The target was UPF0262 protein PHZ_c2197 from *Phenylobacterium zucineum*.

Target sequence: MADDARQKHRLQSVELDEESLAAVSRDQEQERQIAIFDLLEDNYFAPEGAEHGPYDLRMGLVENRLVLDVRGPGYERRHILSLSPFRGLIRDYFMICESYYQAIRNSTPAQIEALDMGRRGLHNEASELLQTRLKGKIETDLDTARRLFTLICALHWRG

Starting minibinder sequence: MTAEEAVDKLEELAEKSDRALYDAMKRLKETKTKEESIEILAEIADRGNPGLFMIYSNLFMLRF

Predicted starting complex, target first:
Amino acid sequence: MADDARQKHRLQSVELDEESLAAVSRDQEQERQIAIFDLLEDNYFAPEGAEHGPYDLRMGLVENRLVLDVRGPGYERRHILSLSPFRGLIRDYFMICESYYQAIRNSTPAQIEALDMGRRGLHNEASELLQTRLKGKIETDLDTARRLFTLICALHWRG
Amino acid sequence: MTAEEAVDKLEELAEKSDRALYDAMKRLKETKTKEESIEILAEIADRGNPGLFMIYSNLFMLRF
């Protein structure tokens, strides 16, 4: 990917549509903000049909659909992505993260390593799927898709 | 604000309530190996809540 394309197509802000999202704990609000700041630090985010950024994104969840309202210079478009293909991956990711949390406190180094490898693999699988499913809507590199997937997970409250 | 600045703010809050947790989170930011970070994450897990652990483990995973 050329450095000029990354400089031209960058996300500069993310705002969450709180009315479309479930009520959140303080810890989950912090998780969301850190995921947003990590995404914004370095990214490639190129909406289809846009000449250049920087872009402002408003994200919401409506009936298991991710709503991405993107604004930029001479550009305003809503992109909608079904999260149905991610439902199992998100659930499995949360489950393995819980197992990792318990294992790091209570288990052998071999089991901790296996869970960490599984956690990373599952996250990468979901991130690659996200990058693929965004084709034709928003072009990203894998690192940006990984940070977007982490943010999407943070929007899903599960106890 | 950057992700690291947000993490620094969380560490500030932890310092006010548990110095050992604060020290562990500070060490995690400085570590360069997975093995060292796992030990620090275990300290965070023992003294923090699951949400704080999720934040730090995800951030580390994404950066390494």

All structures and binding outcomes described here were predicted by computer, and none came from an assay.

## Round 1: positions 38, 57 and 61

The binder with arginine in place of Ile38, leucine in place of Ser57 and tryptophan in place of Met61 was predicted to bind less avidly than the starting design, which remained the template (the best design so far). Arg38 added a salt bridge to target Glu113, and Leu57 settled against target Tyr100 and Arg119. However, Trp61 lacked methionine's backbone hydrogen bonds to target Arg120 and Arg146, a loss that may have outweighed those gains.

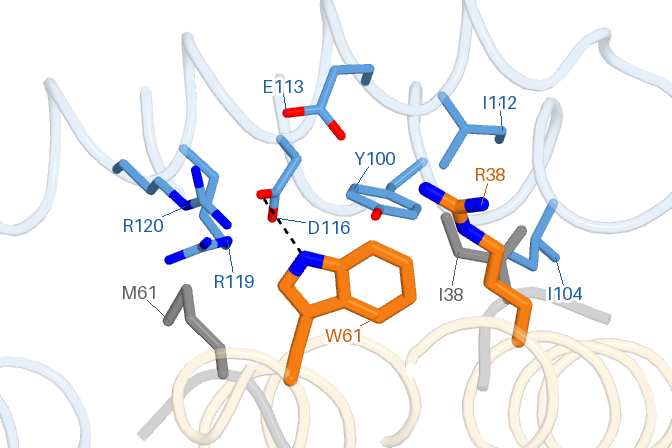
Trp61 and Arg38 near target Tyr100, Glu113 and Asp116, with old side chains gray, new ones orange and target residues blue. Each close-up shows one of several predicted models, with close polar atoms joined by dashes; some don't hold up in repeat predictions, and the text doesn't count them.

## Round 2: position 58

Methionine was put in place of Asn58, and predicted affinity rose slightly. This residue in the binder's fourth helix exchanged a hydrogen bond to target Tyr93 for packing against Tyr93, Phe94, Thr150 and Cys153. A flexible, nonpolar side chain probably suited that largely hydrophobic patch. This variant became the template.

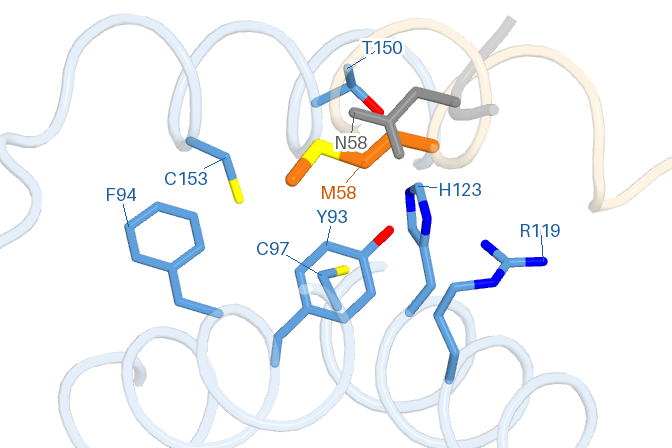
Methionine in place of Asn58, near target Tyr93, Phe94, Thr150 and Cys153.

## Round 3: positions 42 and 62

Valine in place of Ala42 and serine in place of Leu62 yielded a slightly looser modelled binder, and neither was kept. Val42 rested against target Ile104 and Arg105, but little Ser62 only grazed the surface where leucine had met target Arg120, His123 and Arg146. That lost packing was a plausible cost.

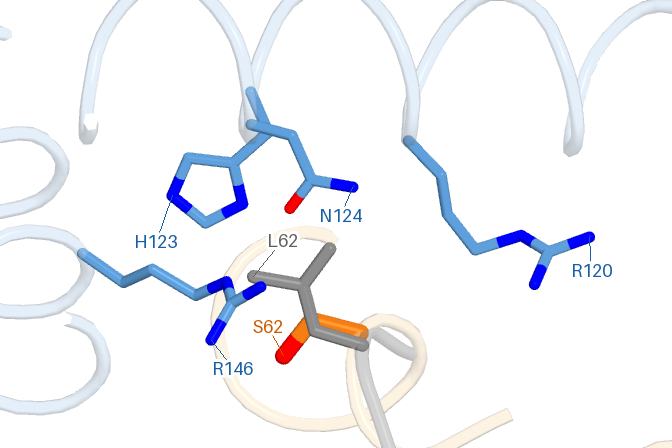
Serine in place of Leu62, near target Arg120, His123 and Arg146.

## Round 4: position 19

The variant with lysine in place of Arg19 was computed to be affinity-lowering and was dropped. Neither side chain, on the binder's second helix, touched the target consistently, so local contacts did not explain the result.

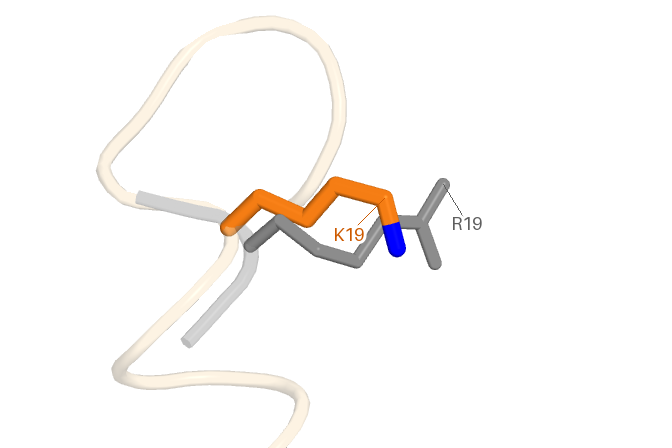
Lysine in place of Arg19, with no target residue close enough to draw.

## Round 5: positions 38, 50 and 55

With lysine in place of both Ile38 and Pro50, and asparagine in place of Ile55, the binder was expected to bind far less avidly than the template, which stood. The original residues had touched target Ile104, Tyr101 and Thr150, respectively. Making them polar may have removed essential hydrophobic packing, but the new complex could not be modelled reliably.

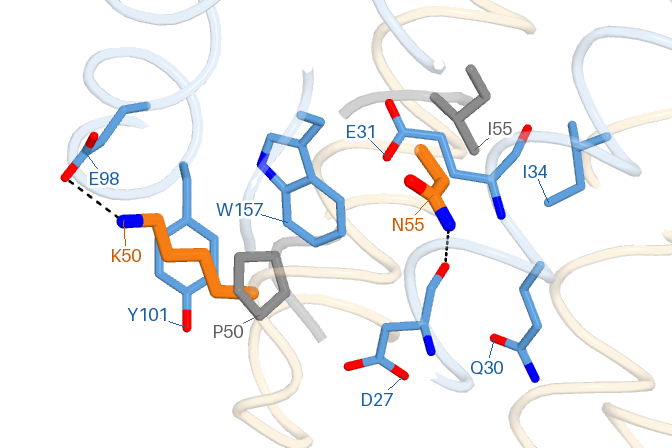
Asparagine in place of Ile55 and lysine in place of Pro50, shown with target Glu31, Ile34 and Tyr101.

## Round 6: positions 38 and 55

The template received just lysine in place of Ile38 and asparagine in place of Ile55, and predicted affinity fell steeply. Again, no dependable binding arrangement emerged. Keeping Pro50 did not rescue the binder, which implicated one or both isoleucine replacements. Both were discarded.

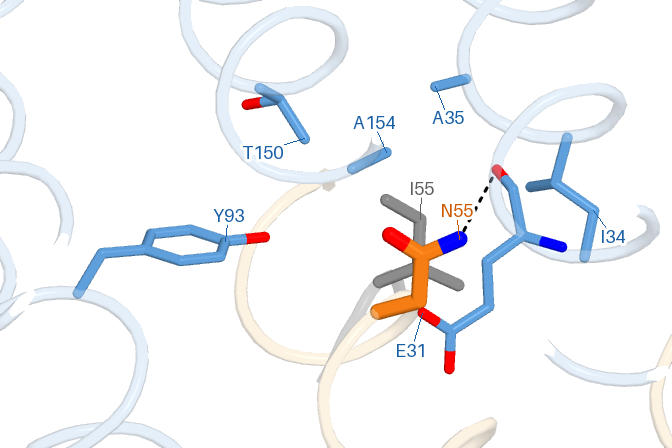
Asparagine in place of Ile55, shown with target Ile34, Tyr93 and Thr150.

## Round 7: position 61

Phenylalanine in place of Met61 yielded a looser predicted binder and was rejected. The ring lay against target Arg119, Arg120 and His123, but the backbone hydrogen bond to Arg119 disappeared. As with tryptophan earlier, a rigid aromatic group may have strained the fit of the binder's terminal loop.

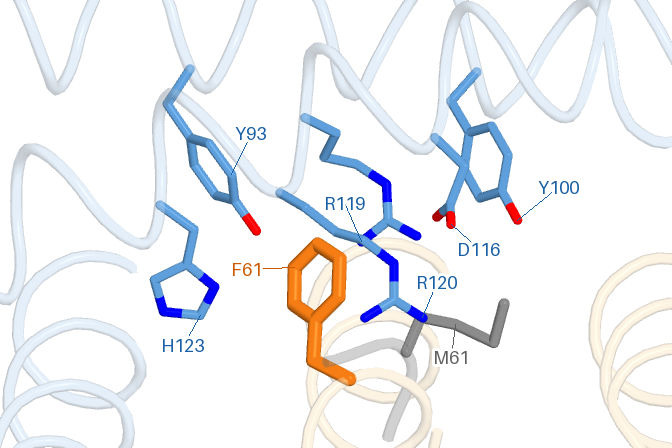
Phenylalanine in place of Met61, near target Arg119, Arg120 and His123.

## Round 8: positions 38 and 62

Tyrosine in place of Ile38, with glutamine in place of Leu62, was predicted to be affinity-enhancing. On the third helix, Tyr38 preserved contact with target Ile104, reached Tyr100 and Ile112, and hydrogen-bonded to Asp116. Gln62 kept leucine's packing partners and added hydrogen bonds to target Arg119 and Asn124. Each added polar bonding without sacrificing packing, so either could have helped. Both entered the template.

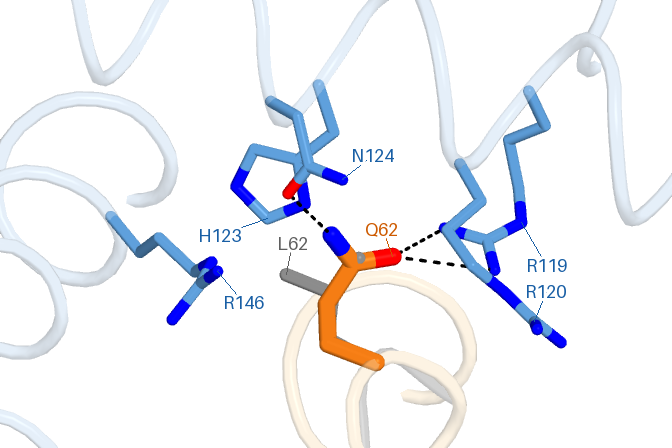
Glutamine in place of Leu62, near target Arg119, His123 and Asn124.

## Round 9: positions 57 and 61

The binder carrying leucine in place of Ser57 and phenylalanine in place of Met61 was expected to bind less avidly, so the template stayed. Residue 57 swapped target Arg119 for Cys97 and Tyr100, while Phe61 packed more extensively than methionine had. Meanwhile, binder Tyr38 lost its hold on target Asp116, suggesting that the added bulk disturbed a useful neighbor.

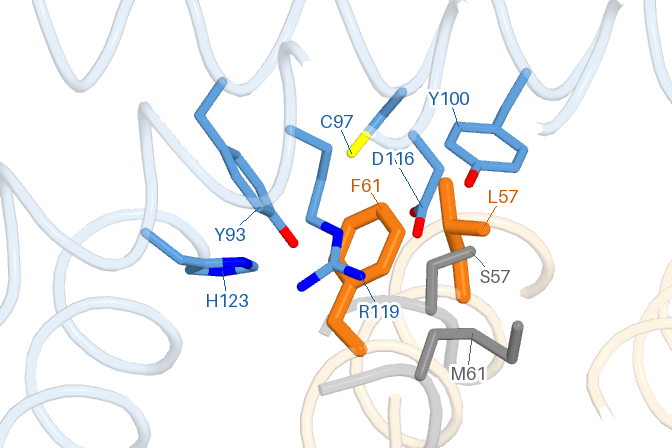
Phenylalanine in place of Met61 and leucine in place of Ser57, near target Cys97, Tyr100 and Arg119.

## Round 10: positions 18, 27 and 62

The binder took proline in place of Asp18, glutamate in place of Arg27 and leucine in place of Gln62, and its computed affinity rose. It shifted on the target, engaging its second helix: Pro18, unlike the aspartate, met target Gln30 and Gln33, and binder Arg19 reached target Phe37. Leu62 gave up glutamine's hydrogen bonds and lay against target Arg146 and Arg147. Binder residue 27 made no lasting contact before or after. The shift may have mattered more than any single contact, and all three mutations were carried forward.

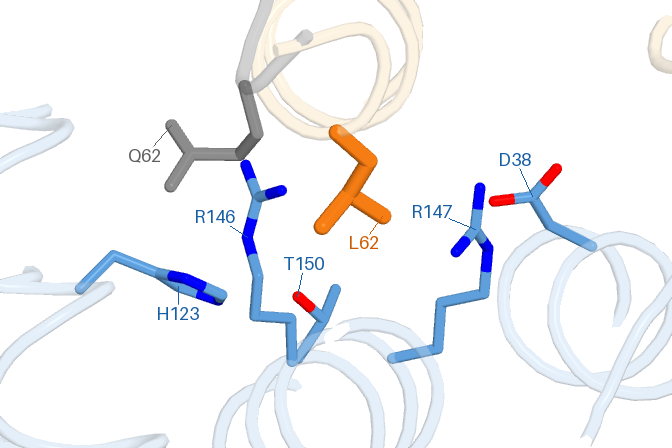
Leucine in place of Gln62, near target Arg146 and Arg147, with the old binder overlaid on the new arrangement.

## Round 11: position 14

Tyrosine in place of Ala14, on the first helix, yielded a looser modelled binder and was dropped. It kept the backbone hydrogen bond to target Gln30 and added bonds to Arg26 and Asp27. However, binder Pro18 and Leu21 lost their packing against Gln30, so the larger ring may have displaced them.

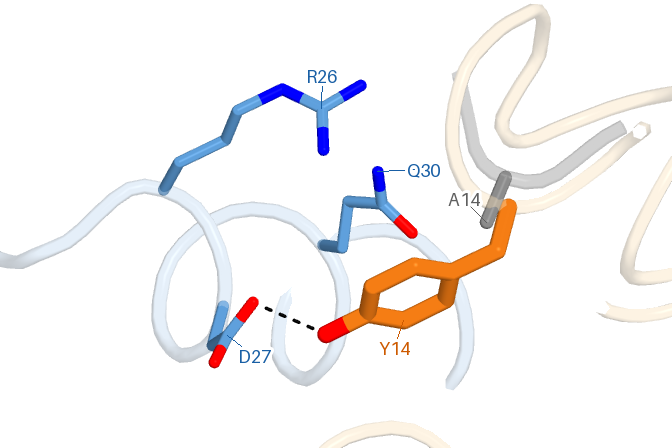
Tyrosine in place of Ala14, near target Arg26, Asp27 and Gln30.

## Round 12: positions 34 and 38

Tyrosine in place of Lys34, with asparagine in place of Tyr38, was predicted to be affinity-preserving. Lysine's salt bridge to target Glu113 vanished, but Tyr34 took over Tyr38's hydrogen bond to target Asp116, while Asn38 bonded to target Tyr100 and touched Ile104. Gains and losses apparently balanced, and the template was unchanged.

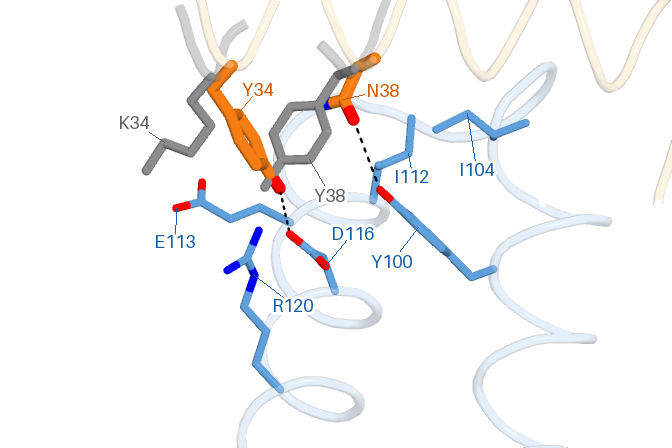
Asparagine in place of Tyr38 and tyrosine in place of Lys34, near target Tyr100, Glu113 and Asp116.

## Round 13: positions 18, 34 and 57

With tyrosine in place of Pro18 and asparagine in place of both Lys34 and Ser57, the binder was expected to bind less avidly than the template. Tyr18 and Asn57 added hydrogen bonds to target Glu29 and Arg119, respectively. Yet target Glu113 lost both its salt bridge to Lys34 and its hydrogen bond to binder Tyr38. Unlike Tyr34 before it, Asn34 offered almost nothing in return, which may explain the decline. None was kept.

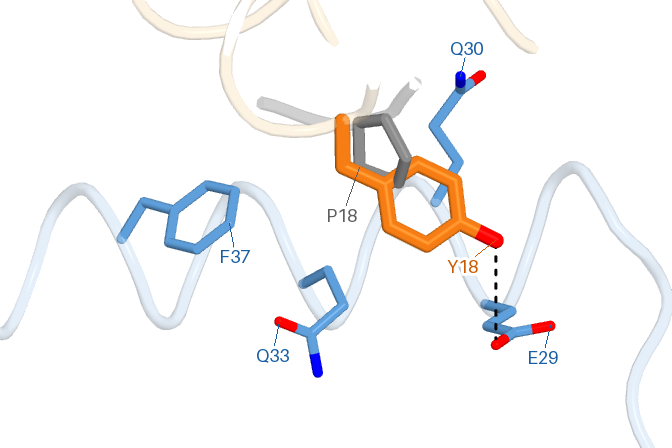
Tyrosine in place of Pro18, near target Glu29, Gln30, Gln33 and Phe37.

## Round 14: positions 50 and 62

Methionine was introduced in place of Pro50 and aspartate in place of Leu62, and predicted affinity edged upward. Met50 touched target Tyr101, as proline had. Asp62 turned leucine's packing against target Arg147 into a salt bridge, perhaps partly offset by repulsion from target Asp143. Their contributions could not be separated, and both were kept.

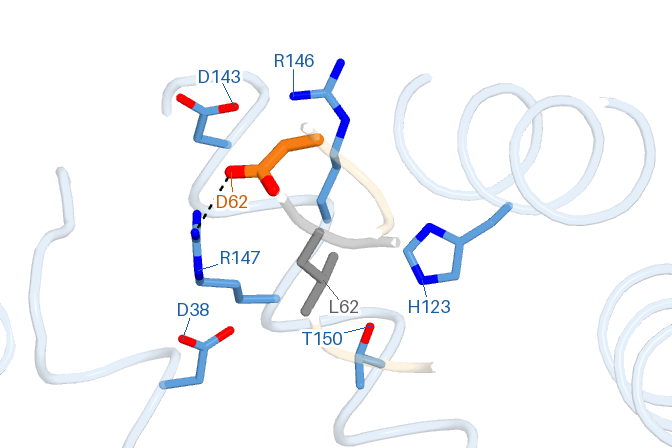
Aspartate in place of Leu62, near target Asp143, Arg146 and Arg147.

## What the predictions favored

Round 14 gave the best design, predicted to bind far better than the start: MTAEEAVDKLEELAEKSPRALYDAMKELKETKTKEESYEILAEIADRGNMGLFMIYSMLFMDRF

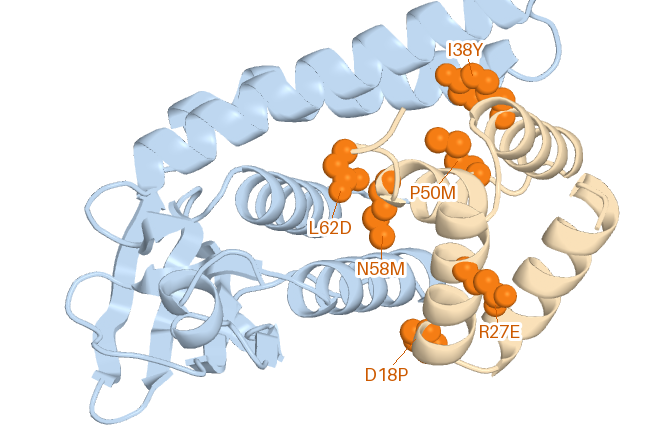
The final complex, with the target pale blue, the binder pale orange and side chains that differ from the start as orange spheres.

The predictions favored a nonpolar face on the binder's fourth helix: Phe53 against target Tyr100, Tyr101 and Ile104, with Ile55 and Met58 against target Ile34. Methionine at 58 was the only gain shown in isolation. On the second helix, Pro18, Leu21 and Tyr22 covered the target from Gln30 to Asp38.

Around this core, the favored design paired Lys34 with target Glu113, the ring and hydroxyl of Tyr38 with target Ile112 and Asp116, and Asp62 with target Arg147. Alternatives that supplied replacement contacts could be tolerated at these positions.

The predictions disfavored aromatic rings at binder positions 14 and 61, lysine at 19 and, most strongly, Lys38 combined with Asn55. Larger residues at 57 appeared only in weaker predicted binders, though never alone. Extra contacts often failed to help when they came at the expense of a neighbor's packing or hydrogen bond.